Substitutions in a nanobody modelled against a putative quinol monooxygenase

An aspartate on one of the target's helices offers its carboxylate to the nanobody's CDR2, beside a largely nonpolar patch of helix and strand. The target is a putative quinol monooxygenase from Phenylobacterium sp., possibly a single domain of it. All structures and outcomes here come from computation; none is measured in an assay.

Target sequence: MAVIGLAVLLPSAEGRDAVMKALRDAVPKFHAEAGCELYALHESGDEIVIIEKFTDTASLDLHASGEALKAMRRAMKGLVEVKRSEVLNPLPIGGDAGVL

Starting nanobody: EVQLVESGGGLVQAGGSLGLSCSASGLPFRYSIMGWYRQAPGKQREFVARITSSGTTTYADTVKGRFTISRDNAKNTVYLQMNSLKPEDTAVYYCSSDFTFILEYWGQGTLVTVSS

Modelled complex:
Amino acid sequence: MAVIGLAVLLPSAEGRDAVMKALRDAVPKFHAEAGCELYALHESGDEIVIIEKFTDTASLDLHASGEALKAMRRAMKGLVEVKRSEVLNPLPIGGDAGVL
Amino acid sequence: EVQLVESGGGLVQAGGSLGLSCSASGLPFRYSIMGWYRQAPGKQREFVARITSSGTTTYADTVKGRFTISRDNAKNTVYLQMNSLKPEDTAVYYCSSDFTFILEYWGQGTLVTVSS
């Protein structure tokens, strides 16, 4: 069963450029990981909102233990606050337009 | 508010066994990688064991064959069964939780003392 994740990040004012660079470097690597179906960045005010989809729990584990994520965490250390971190339960309504 | 609360620490003789547990709240436990680390006096915190959300386990070489990590997703609890304990296993043991984002969460630790 697919795993849908939501993260809301708030970079510090002085850390914002470094956080954005870390994301730009890491996200294409996440896209190349087996089972990463979506990893999409958004802005909302000062916050960065990430919506992600993985094929299954094994694919999520691969991502969570991967070197790309570890490198990103090192680059962001001390520069960002995580405002929300959730796994979403899909409620598919309609056809293709109702699913991620 | 994520909380990780370790329990089960204490004094045990060399060759003995001890079971640790860690209760988690405020996080998506079923999807988290759970782990145990330890820190002996004057040393850096070191990896002990990890269990992924899919149940794959990894152990530090120094504890392989003696320690077993397991999880109960219904109880939001991760366990560390420690057998054939040695004085070198004396440390504060920390529960950790790692999800896909930047967050690493840590418990307060539980002391394990192995006497010779």

Numbering runs sequentially along each chain, without an antibody scheme. Each round alters the nanobody that is the current lead and is compared with it.

Round 1. T to F at position 52 underperforms the starting design in silico. In CDR2, T52 hydrogen-bonds to target D61 and packs against it. Phenylalanine adds bulk and has no hydroxyl for that bond, which may matter in this background, but the variant cannot be placed reliably.

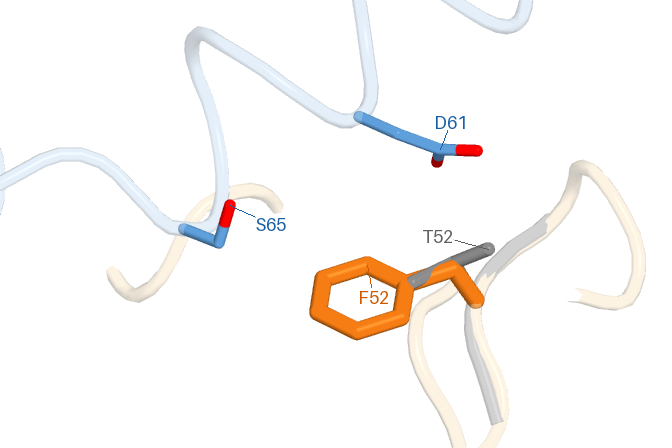
T to F at position 52, overlaid on the earlier pose near target D61 and S65, with the old side chain gray, the new one orange and target residues blue. Each close-up shows one of several predicted models, with close polar atoms joined by dashes; the discussion ignores those that don't recur across predictions.

Round 2. S to R at position 54, with D to E at position 98, gives a poorer predicted binder. S54 in CDR2 hydrogen-bonds to target D61 through backbone and side chain, while D98 in CDR3 forms a salt bridge with target R73. Both replacements offer complementary charges, but their greater length may fit badly; the model finds no dependable pose.

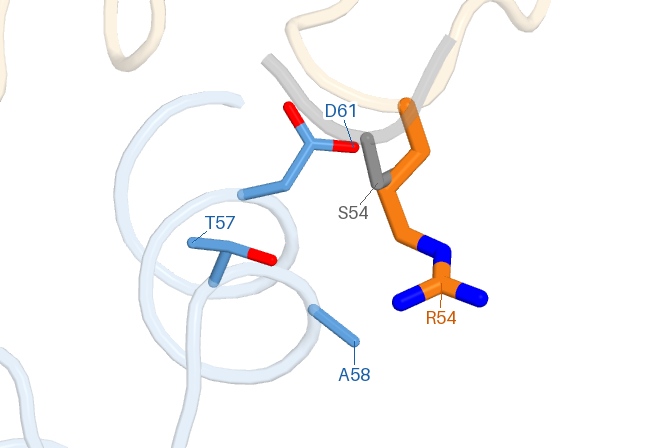
S to R at position 54, with target T57, A58 and D61.

Round 3. D to I at position 98 and F to S at position 99 together score above the starting design. The salt bridge to target R73 and the packing of F99 on target V87 both disappear. I98 only grazes target A64 and R73, and S99 grazes A64. These contacts do not explain the gain, but the variant becomes the current lead.

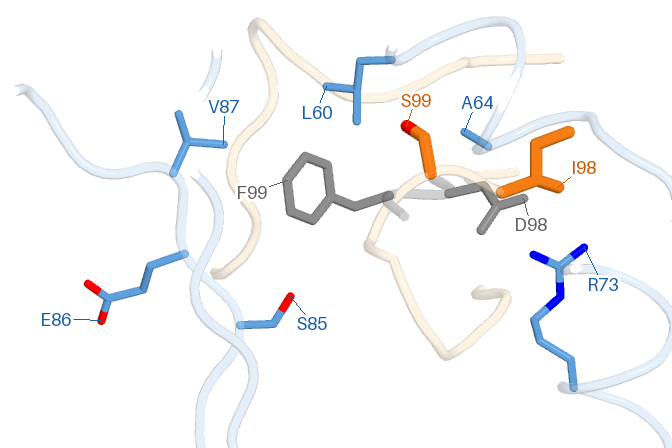
The substitutions at positions 98 and 99, with target L60, A64, R73 and V87.

Round 4. S to Y at position 54, with L to Y at position 103, is expected to reduce affinity sharply. In the current lead, S54 bonds to target D61 and L103 in CDR3 rests on target V82. Either ring could crowd its site, although the resulting pose is too uncertain to tell.

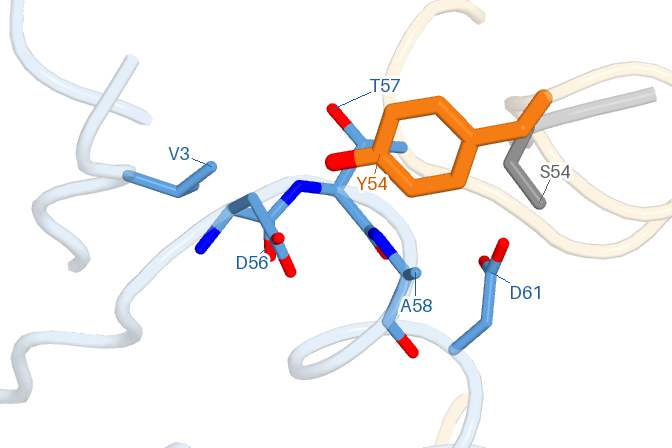
S to Y at position 54, overlaid on the earlier pose near target T57, A58 and D61.

Round 5. P to T at position 28 and I to A at position 98 score below the current lead. P28 in CDR1 brushes target S85 and V87, and I98 brushes target A64 and R73. Losing proline's rigidity or isoleucine's nonpolar surface could be responsible, but no reliable complex emerges.

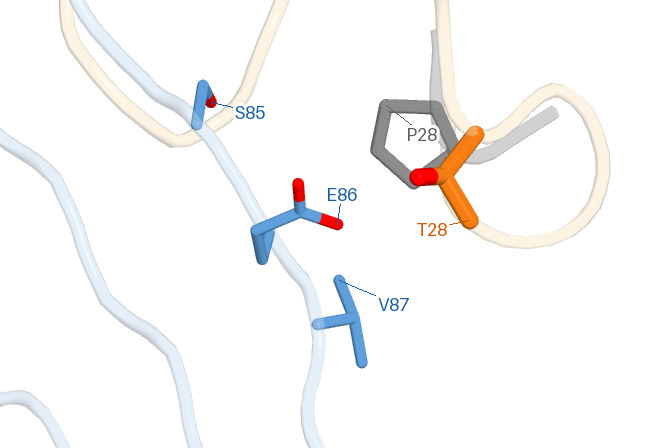
P to T at position 28, with target S85, E86 and V87.

Round 6. Y to N at position 31, with I to Y at position 98, yields a much poorer predicted binder. Y31 in CDR1 covers target V3, L60 and V87, a nonpolar patch that a small amide is ill suited to bury. The pose is unresolved, and the added bulk at 98 may share the blame.

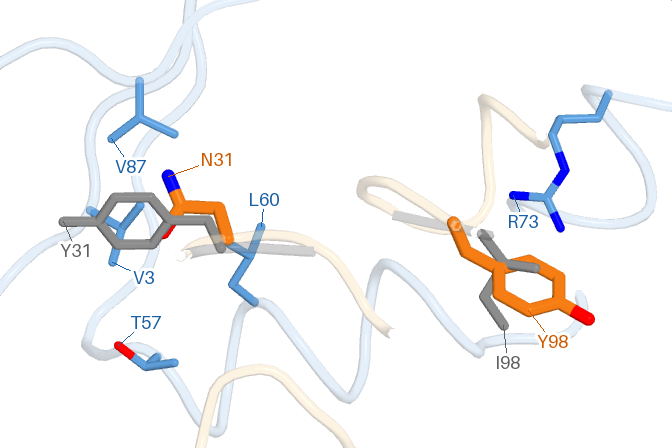
The substitutions at positions 31 and 98, overlaid on the earlier pose near target V3, L60, R73 and V87.

Round 7. I to A at position 33 underperforms in silico. I33 in CDR1 lies against target A64 and S65. A methyl group probably cannot fill the same space, though the variant's placement is uncertain.

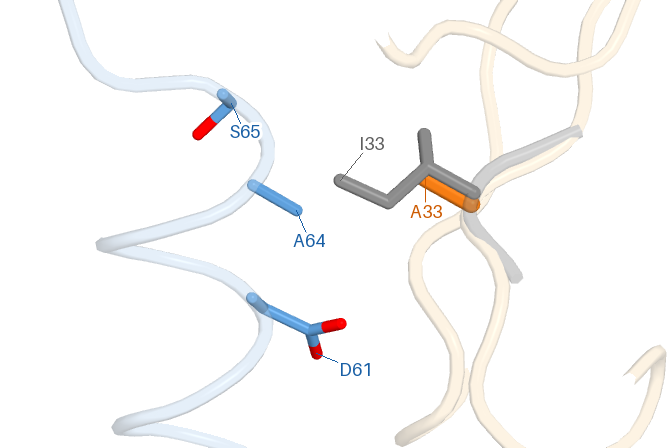
I to A at position 33, overlaid on the earlier pose near target D61, A64 and S65.

Round 8. I to L at position 33 and I to R at position 98 score far below the current lead, with no trustworthy pose. Leucine moves the branch point of the side chain facing target A64 and S65, and arginine brings a like charge toward target R73. Shape mismatch and repulsion are both plausible.

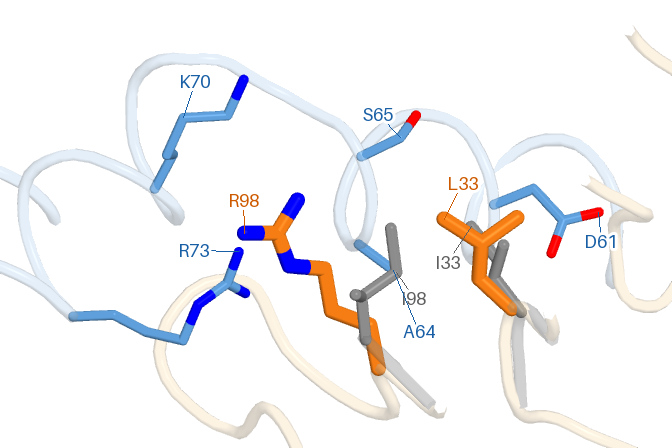
The substitutions at positions 33 and 98, overlaid on the earlier pose near target A64, S65, K70 and R73.

Round 9. S to A at position 53, with I to P at position 102, is expected to enhance affinity. In CDR2, A53 gives up serine's side-chain bond to target D61 but keeps the backbone bond. In CDR3, I102 touches target L9 and V82, whereas P102 nestles against L9, M72 and M76. Nanobody S99 also gains a backbone hydrogen bond to target R73, and T100 gains packing on target H63. Proline may brace the loop favorably, although its effect is not isolated. Both substitutions carry forward.

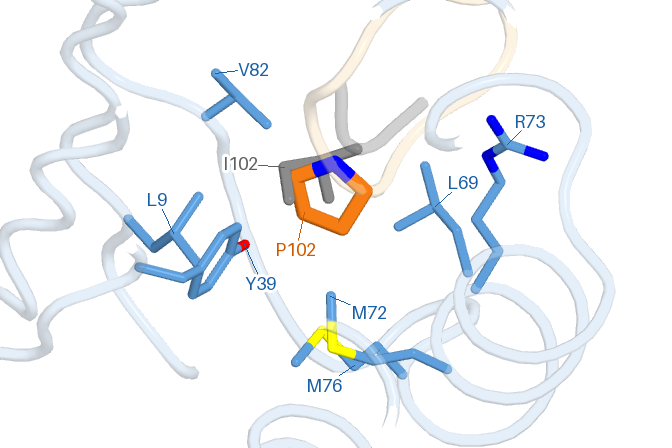
I to P at position 102, with target L9, M72, M76 and V82.

Round 10. T to G at position 56 scores about level with the current lead. Neither residue makes a persistent target contact from this CDR2 position. Nanobody F101 loses packing on target L6 and E52 without evident cost. T56 is retained.

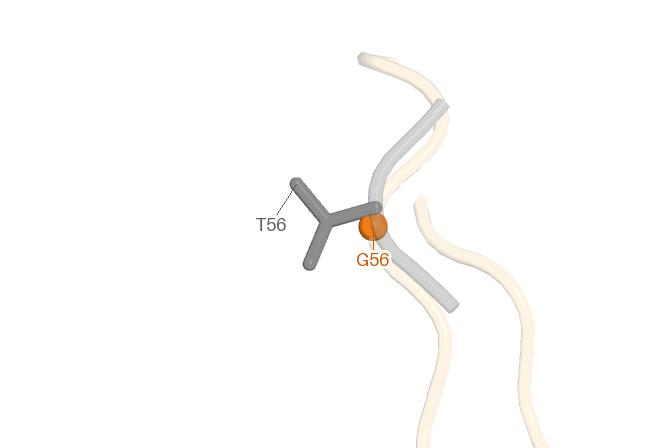
T to G at position 56, with no target residue close enough to draw.

Round 11. T to S at position 100 outperforms the current lead in silico and is kept. T100 in CDR3 packs on target L60 and H63 and makes a backbone hydrogen bond to H63. S100 instead hydrogen-bonds to target E52, on a strand. Removing the methyl group may free the hydroxyl to reach this carboxylate.

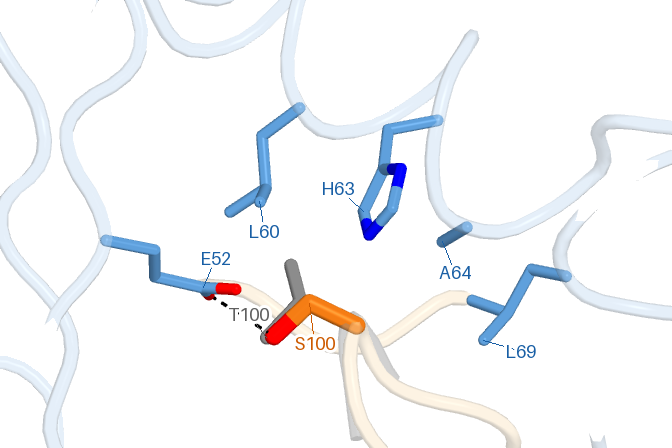
T to S at position 100, with target E52, L60 and H63.

Round 12. F to T at position 101 produces a better predicted binder, which takes the lead. The CDR3 phenylalanine lies on target L6, A7 and S85; threonine packs on target V82 and makes a backbone hydrogen bond to target R73. Nanobody P28 loses its packing on target V87. The smaller side chain may let the loop settle differently between strand and helix.

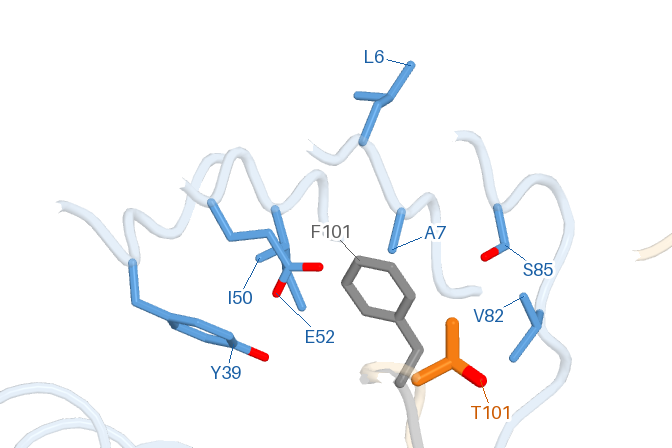
F to T at position 101, with target L6, A7, V82 and S85.

Round 13. S to A at position 54 leaves predicted affinity essentially unchanged. Alanine loses the side-chain bond to target D61, keeps the backbone bond and packs on target A58 in place of T57. Given rounds 2 and 4, small size may matter more here than the hydroxyl. S54 stays.

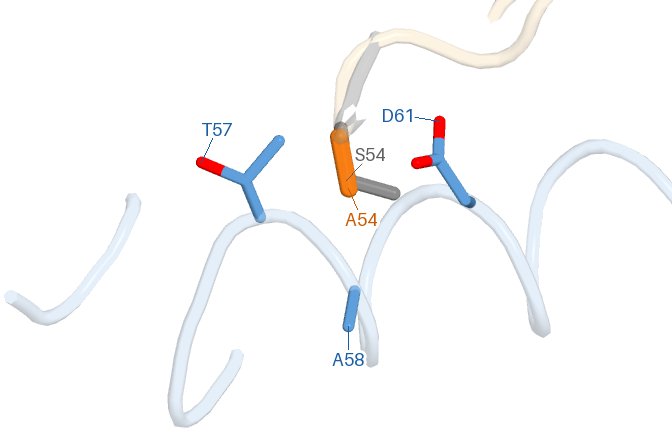
S to A at position 54, with target T57, A58 and D61.

Round 14. I to F at position 98 and S to F at position 99 underperform heavily in silico. F98 keeps the packing on target R73 and adds A64, while F99 keeps the backbone bond to R73 and adds target L60 and V87. Nanobody I33, however, loses contact with target D61. The added packing does not explain the decline; the rings may displace neighboring loops.

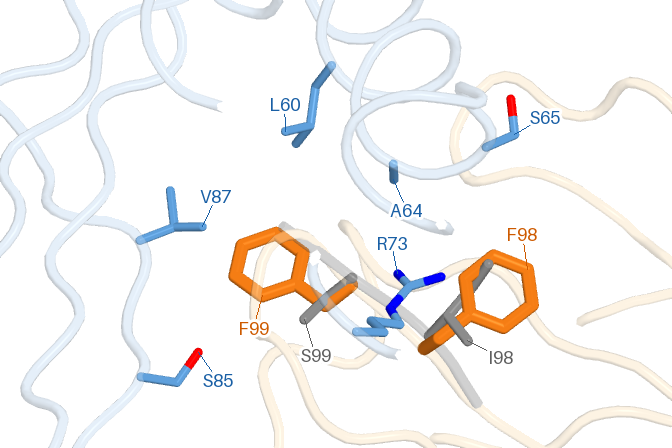
The substitutions at positions 98 and 99, with target L60, A64, R73 and V87.

Round 15. I to H at position 33 scores far below the current lead. I33 now packs on target D61 and A64, and the histidine variant has no well-defined pose. Together with the alanine and leucine variants, this suggests that the helix surface suits isoleucine's particular nonpolar shape.

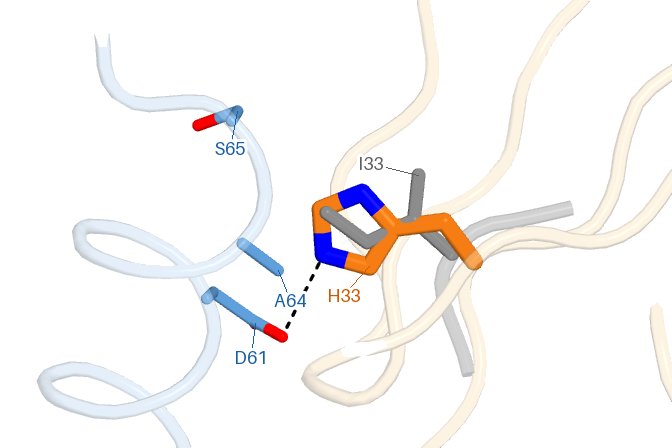
I to H at position 33, with target D61, A64 and S65.

Round 16. P to N at position 28 is expected to enhance affinity and is adopted. Proline skims target S85 and V87, and asparagine skims E86 and V87. Such marginal contacts leave the improvement unexplained.

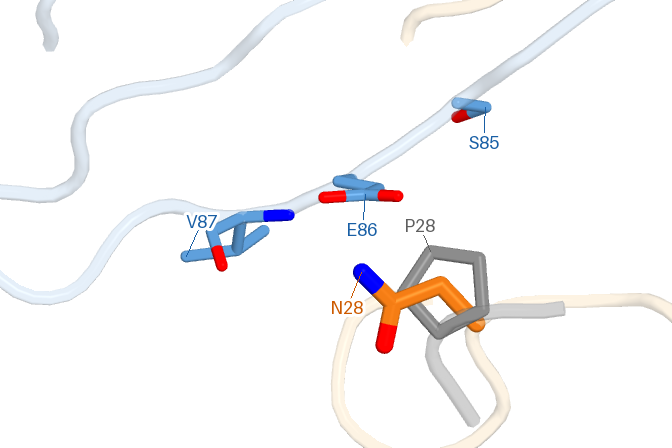
P to N at position 28, with target S85, E86 and V87.

Round 17. T to F at position 52, with L to V at position 103, outperforms the current lead in silico. F52 packs on target D61 without threonine's hydrogen bond, and V103 preserves leucine's contact with target V82. Nanobody S54 no longer packs on target T57. Because F52 alone scores below the starting design in round 1, either the altered background accommodates it or V103 outweighs its cost. Both are kept.

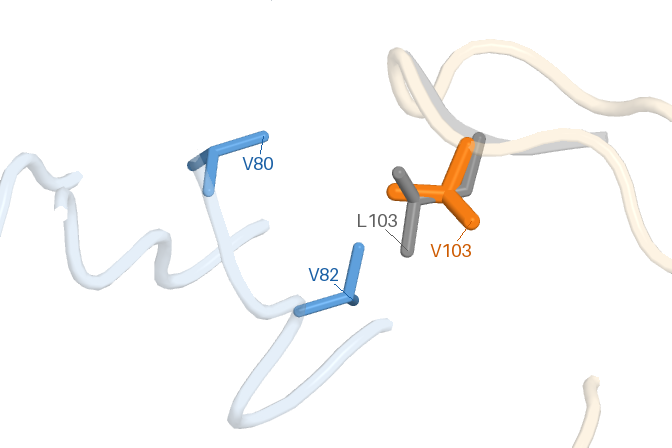
L to V at position 103, with target V80 and V82.

The round 17 variant is the best overall, a far better predicted binder than the starting design, with a confidently modelled interface.

Final nanobody: EVQLVESGGGLVQAGGSLGLSCSASGLNFRYSIMGWYRQAPGKQREFVARIFASGTTTYADTVKGRFTISRDNAKNTVYLQMNSLKPEDTAVYYCSSISSTPVEYWGQGTLVTVSS

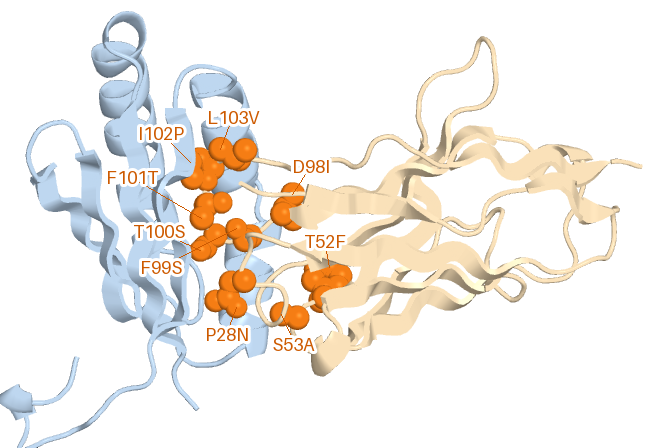
The final complex, with the target pale blue, the nanobody pale orange and side chains that differ from the start as orange spheres.

The predictions favor small residues at nanobody positions 53 and 54, whose backbones hydrogen-bond to target D61, with F52 packed alongside in the final background. In CDR1, they favor keeping Y31 over target V3, L60 and V87, and isoleucine at 33 against target D61, A64 and S65. Asparagine is preferred to proline at 28, for reasons the contacts do not reveal.

In CDR3, the predictions favor compact side chains. I98 packs on target R73 while the S99 backbone bonds to it, so a salt bridge appears unnecessary. The S100 hydroxyl reaches target E52, P102 sits on target L9 and M76, and T101 and V103 meet target V82.

The models disfavor replacing I33 and, at 101, prefer threonine to phenylalanine. They also disfavor variants with long or aromatic residues at 54, aromatics at 98, 99 or 103, arginine at 98 or asparagine at 31, although these come from paired substitutions and cannot be blamed individually.